Mutating a minibinder against an Aspergillaceae Nudix hydrolase domain-containing protein

The target is a Nudix hydrolase domain-containing protein from Aspergillaceae: MNEKRLYSRPQDLDSAKRWVIGAAIFQHPKSDNRSLLLLKRASHEDAFPDAWELPGGHVEETNETIAHTVTREVVEETSLIVAKIIGEIEPMTWESKTRSNGTTVELNADEHSAWLWVQEGQVEALYMTTEMKKVVQDAFLYAARAP

The starting binder is: DEEEDDERFREAAEELLEALEKVAEENPEVDEIYERFAEAFEKYEENGGRLSPDDDVLIEAFAELAPFSPLLKAAGFKHPFANVLAVLLAAQ

Backbone model:
Amino acid sequence: MNEKRLYSRPQDLDSAKRWVIGAAIFQHPKSDNRSLLLLKRASHEDAFPDAWELPGGHVEETNETIAHTVTREVVEETSLIVAKIIGEIEPMTWESKTRSNGTTVELNADEHSAWLWVQEGQVEALYMTTEMKKVVQDAFLYAARAP
Amino acid sequence: DEEEDDERFREAAEELLEALEKVAEENPEVDEIYERFAEAFEKYEENGGRLSPDDDVLIEAFAELAPFSPLLKAAGFKHPFANVLAVLLAAQ
Repeated sequence: MNEKRLYSRPQDLDSAKRWVIGAAIFQHPKSDNRSLLLLKRASHEDAFPDAWELPGGHVEETNETIAHTVTREVVEETSLIVAKIIGEIEPMTWESKTRSNGTTVELNADEHSAWLWVQEGQVEALYMTTEMKKVVQDAFLYAARAP
Repeated sequence: DEEEDDERFREAAEELLEALEKVAEENPEVDEIYERFAEAFEKYEENGGRLSPDDDVLIEAFAELAPFSPLLKAAGFKHPFANVLAVLLAAQ
């Protein structure tokens, strides 16, 4: 993926396609016990109620960049402030040694009903769409291949 | 609801600005960051409280402020900072 895409506006993407973003946020990304933040869709959602997914959403027709969209969606859905977007699918390094046993996540209950820091081995037990499972597996592969 | 989607970001940014003001009163090393963030937030609000390419300074301040999270928390800011390791972009 091209780094320049992160600083493109949504309308600069292929307009014949609908784009979806997802943010891979890890605790302890350099550890074999790294955990990924997943959110559970609310039971009243029209599509895939109760399914687990990455924070994110559909790209909207706005003037903001993809990086701005990711930052906004993450704050809106989790109340987490995005400090850095390290990459789009590139090797990354992570220096933080956080000892927090659970960064507290504050959900928008209209969209999601639960959150979980999930290790790779726990993913198969979670209800996900096939496409979301592939994306989640790719996120763990990406984290594992970072130098 | 697209308007509601932006409201939480605006509220979080406003809360961050309020906490940063308090931190700056006792910590001159953040005065420059505070001034830049305050100006950026004013412009963001003048444009209707929606992010645009002109709001890069606002977003960039989050990265600069993350090291001060303990001071910000002591001043009342309750939102943790996080990094996004990767953005995944998919098309239909």

All structures and binding effects here are model predictions, so experiments might show something different.

The first mutant, D56→E/F62→Q/F77→Y, is predicted to bind less well than the starting binder, our initial template. In the template, D56 hydrogen bonds to target H68, F62 rests against target T71 and I81, and F77 also meets I81. The mutant cannot be placed reliably. Added polarity around the hydrophobic I81 is a plausible cause, but the three mutations cannot be separated.

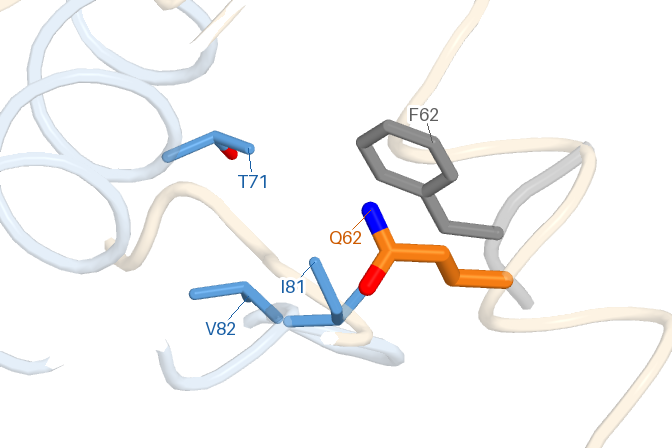
F62→Q overlaid on the template's pose, with the old side chain gray, the new one orange, and target T71, I81 and V82 blue. The close-ups each come from a single predicted structure, whose polar contacts are dashed; the text follows the consensus of the predictions, so the two can differ.

D6→M/D56→Y/L89→Y leaves predicted binding about the same, so the template stays. M6 removes a negative charge near target E76, Y56 trades the H68 hydrogen bond for contact with target Y7, and strand residue 89 moves from target R5 and W19 to V20 and V135. Gains and losses may cancel.

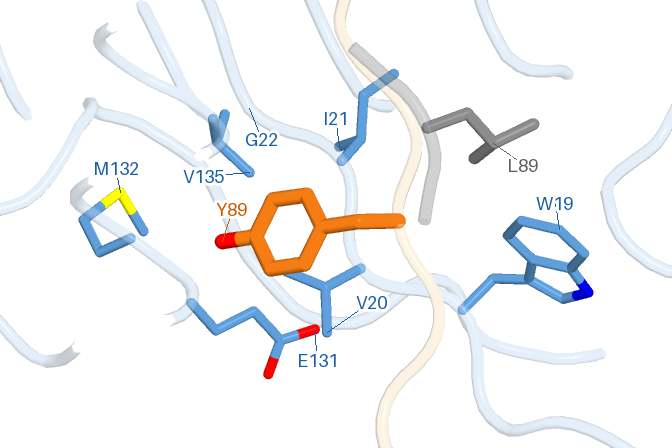
L89→Y beside target W19, V20 and V135.

If the binder undergoes R8→V, its complex is expected to form far less readily. R8, in the first helix, lies against target E76 and hydrogen bonds to N108. The mutant has no dependable pose, probably because valine lacks the reach and positive charge that suit this polar patch.

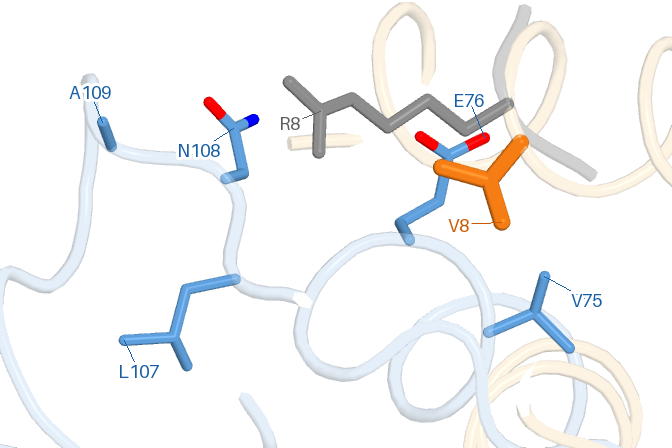
R8→V overlaid on the template's pose near target E76 and N108.

Following L85→Y, predicted affinity increases, and this mutant becomes the template. On the binder's strand, leucine touches target F26, Y142 and A143. Tyrosine keeps F26 and Y142 and reaches I86 and I89, retaining the backbone bond to target A24 but not G87. The larger ring seems to suit this partly aromatic surface.

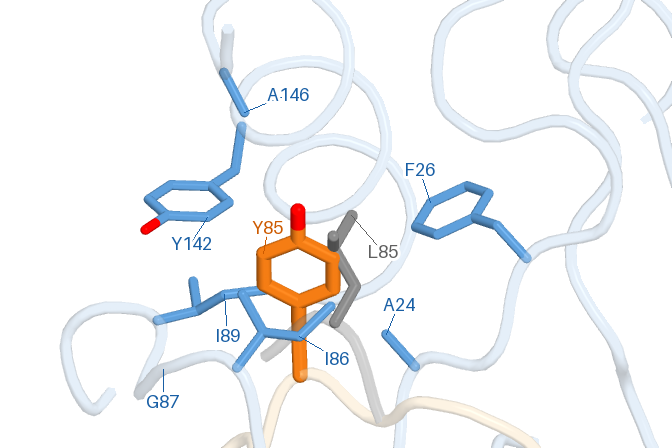
L85→Y among target F26, I86, I89 and Y142.

Where N83→P is made, modelled affinity slips. The binder's loop asparagine hydrogen bonds to the backbone of target K84 and contacts I86, while proline only grazes them. Proline cannot donate that bond and may also distort the loop, since binder F81, A82 and Y85 all lose contacts.

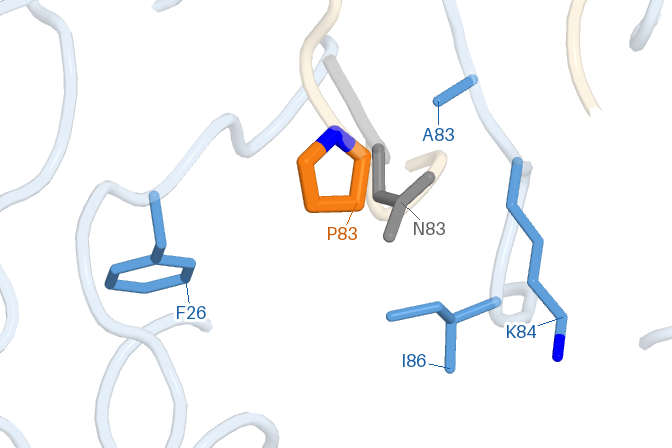
N83→P near target K84 and I86.

The prediction for E2→R/L88→I is improved binding, and both mutations carry forward. Binder position 2 has no stable contact before or after. Residue 88 leaves a patch including target R5, W19 and I66 for V135 and a backbone bond to G22, while binder A86 switches its pairing to target A24. Isoleucine's preference for strands may help, though neither mutation is tested alone.

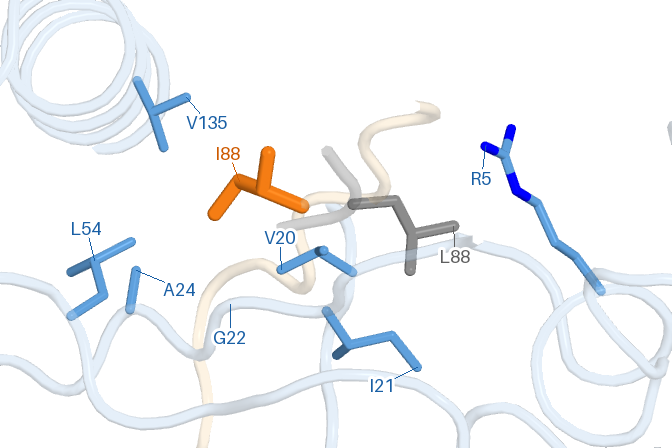
L88→I with target R5, G22 and V135.

A12→Y/P80→G/V87→E makes computed binding much weaker, with no trustworthy pose. In the template, A12 skims target V75 and I81, P80 sits on target L80, and V87 contacts target I21 and V70. A charge among those hydrophobic residues is a likely problem, but a bulky tyrosine or a floppier loop could contribute.

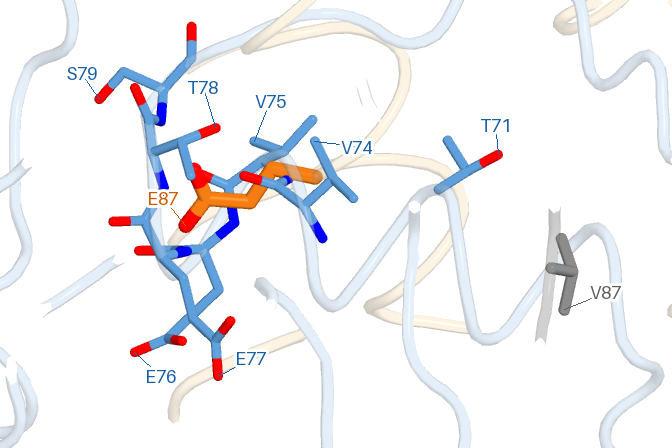
V87→E overlaid on the template's pose, with target T71, V74 and V75.

With P53→I, the complex is predicted to form more readily, giving a new template. Proline hardly reaches the target, whereas isoleucine settles against target N63 and T65 and makes a backbone hydrogen bond with N63. Removing the proline ring probably lets this loop fit closer. Binder R2 also gains a salt bridge to target E60.

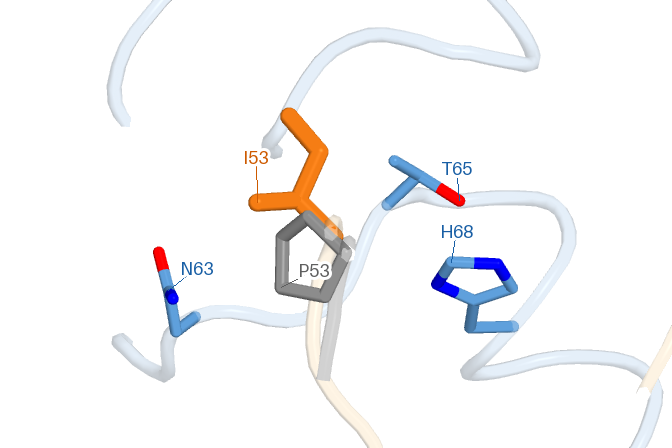
P53→I beside target N63, T65 and H68.

After F62→Q/V84→I, predicted affinity decreases sharply relative to that template. Q62 loses the contacts with target T71 and I81, and nearby binder I59 also lets go of T71. I84 keeps valine's partners, including target A23, I25 and V82. The contacts point toward the missing phenyl ring, although crowding at binder position 84 remains possible.

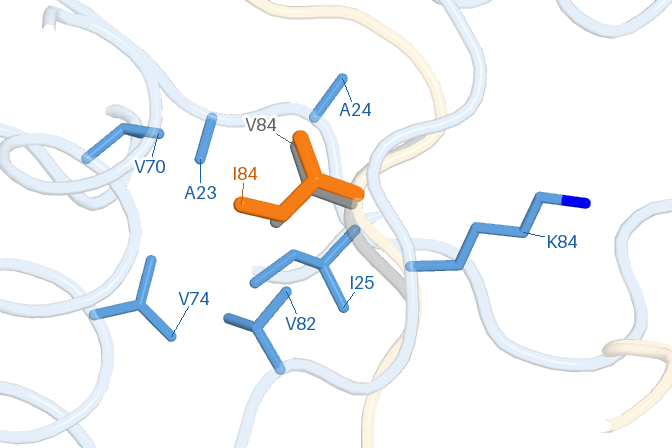
V84→I among target A23, I25, V70 and V82.

Where F9→N is made, expected affinity drops steeply. Binder F9 lies across R72 and V75 on the target helix, and no reliable pose emerges for this mutant. A small polar amide presumably cannot cover the valine and the arginine's aliphatic stem as the ring does.

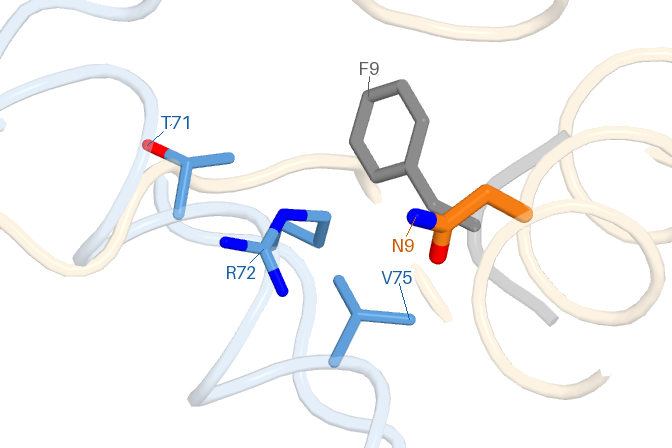
F9→N overlaid on the template's pose near target R72 and V75.

For H79→S/V84→I, the model predicts impaired binding. The new serine preserves histidine's hydrogen bond to the backbone of target S79 and its contact with I81, but no longer packs against target S79. I84 again keeps its partners, while binder N83 loses target I86. Both mutants carrying I84 fare worse, which casts suspicion on it without isolating it.

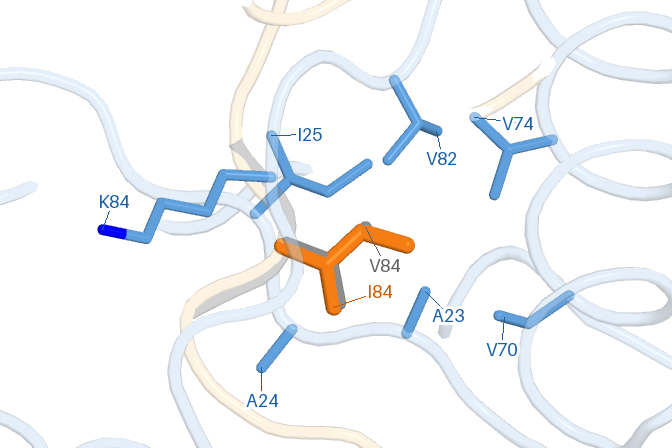
V84→I with target A23, I25, V82 and K84.

F9→V/I53→V/A91→L makes predicted binding weaker. V9 still touches target R72 and V75, V53 keeps its backbone bond to target N63 but loses packing there and on T65, and residue 91 shifts from target K17 and W19 to R18 and V20. Either the smaller side chains or the rearranged strand could be responsible.

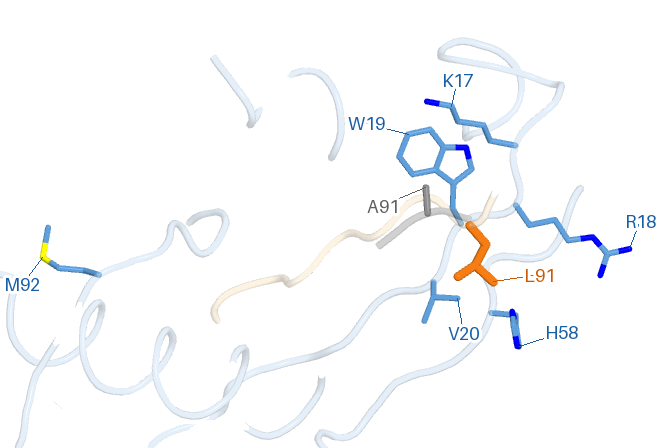
A91→L near target K17, R18, W19 and V20.

If the binder undergoes D6→Q/F81→N/Y85→I, the complex is predicted to form far less readily, and its pose is uncertain. In the template, D6 scarcely meets target R72, F81 rests on target I81, and Y85 covers a patch including target F26, I86 and Y142. Losing two aromatic rings is the likely cost.

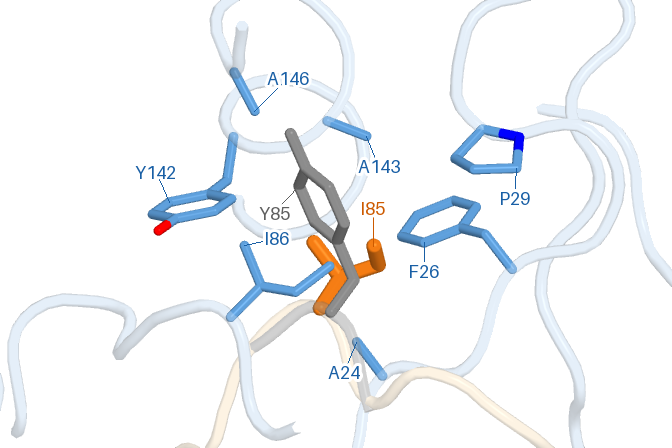
Y85→I among target F26, I86 and Y142.

Following V87→A/A90→R, predicted affinity decreases greatly, and the binder cannot be placed with confidence. In the template, V87 contacts target L6 and V70, and A90 touches target W94 while pairing with the backbone of V20. Lost hydrophobic bulk or a long charged side chain could unseat the strand.

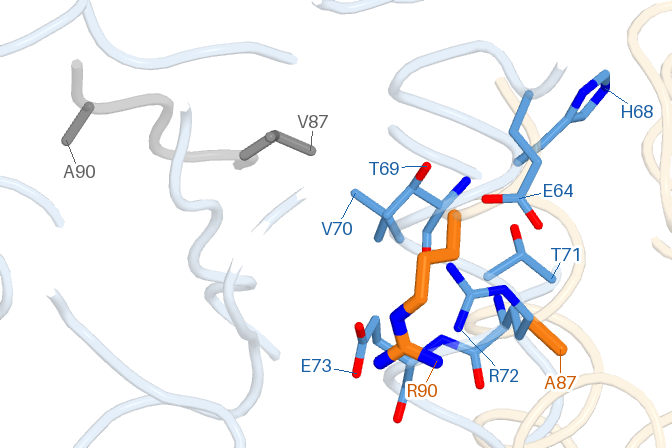
V87→A/A90→R overlaid on the template's pose, with target H68, V70 and T71.

Where A12→M is made, modelled affinity is roughly preserved, and the mutation is not kept. Methionine, on the binder's first helix, makes firm contact with target V75 and I81, which alanine only brushes. Contacts lost at binder N83, V84 and L89 may offset that gain.

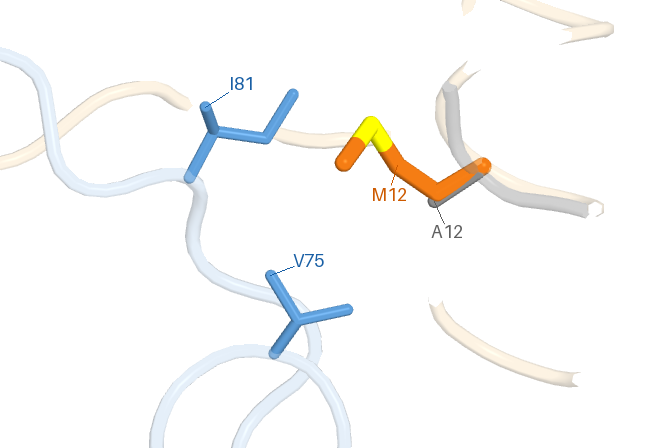
A12→M beside target V75 and I81.

For S52→V, the model predicts impaired binding. The binder's serine touches target N63, and a backbone hydrogen bond links it to target H68. Valine keeps only the N63 contact, and the salt bridge from binder R2 to target E60 goes too. A branched side chain may disturb the shape of this loop.

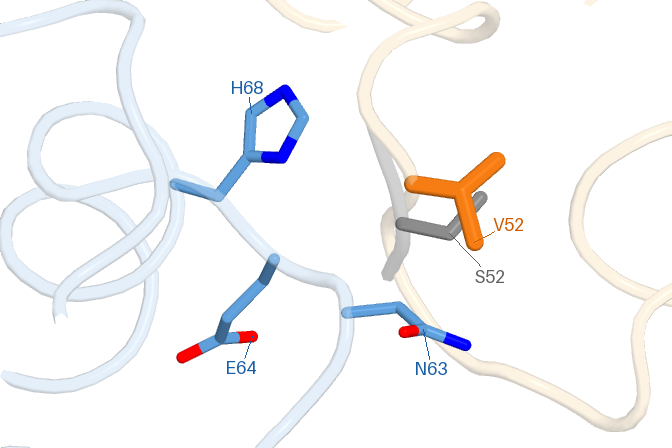
S52→V beside target N63, E64 and H68.

P80→K makes little difference to computed binding, and the template is unchanged. Lysine contacts target T103 in place of L80, while the backbone bond to target I81 survives. That bond may matter more here than the side chain does.

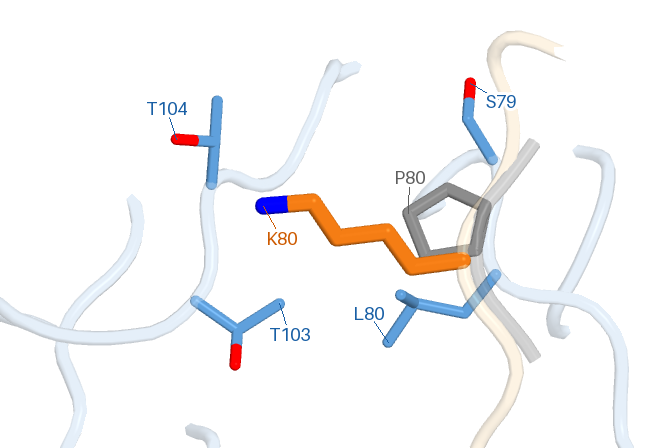
P80→K near target L80 and T103.

If the binder takes D5→S/I59→L/H79→Y, the complex is expected to form more readily, and all three mutations are kept. D5 holds a negative charge next to target E76, whereas serine hydrogen bonds to both E76 and R72. L59 retains target H68 and T71, and Y79 stays against target S79 and I81 without histidine's hydrogen bond. Relief of charge repulsion is an appealing explanation, but no mutant isolates it.

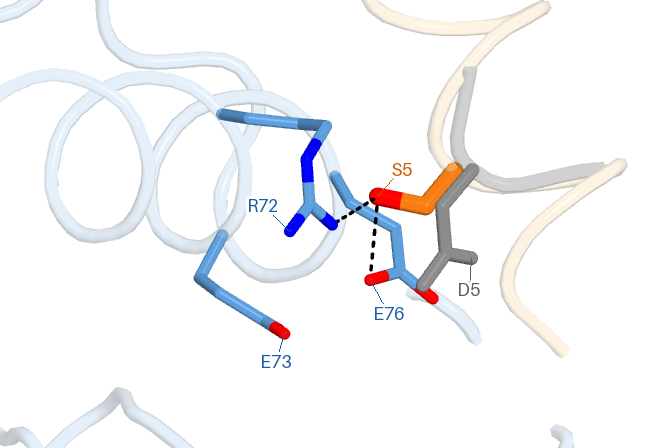
D5→S beside target R72, E73 and E76.

The best design overall carries E2→R/D5→S/P53→I/I59→L/H79→Y/L85→Y/L88→I. It has a confidently modelled interface and is predicted to bind far better than the start: DREESDERFREAAEELLEALEKVAEENPEVDEIYERFAEAFEKYEENGGRLSIDDDVLLEAFAELAPFSPLLKAAGFKYPFANVYAVILAAQ

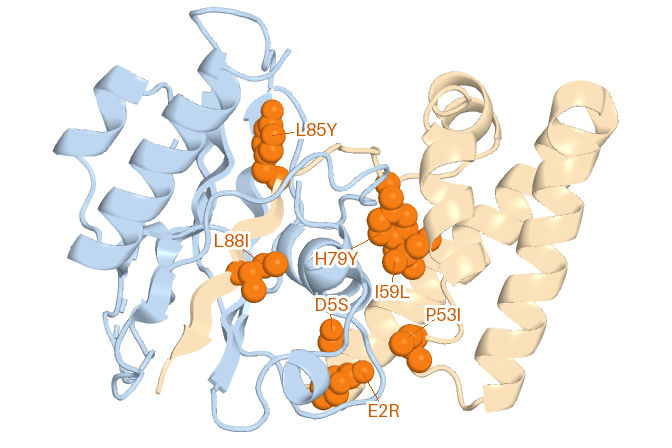
The final complex, with the target pale blue, the binder pale orange, and side chains that differ from the start as orange spheres.

The predictions favor a binder whose C-terminal loop and strand pair with the target's backbone, with asparagine at binder position 83, valine at 84, tyrosine at 85 and hydrophobic residues at 87 and 88. The strand's exact pairing varies between models, so its individual contacts deserve caution. Along the target's H68 to E76 helix and around its I81, they favor binder R8 and F9, and probably aromatic rings at 62 and 81 and a small neutral polar residue at 5. Near target N63, they favor binder S52 and I53. The things to avoid in the binder are proline at 53 or 83, valine at 8 or 52, polar replacements for the contacting phenylalanines, and probably charges at 87 and 90 or an acid beside target E76.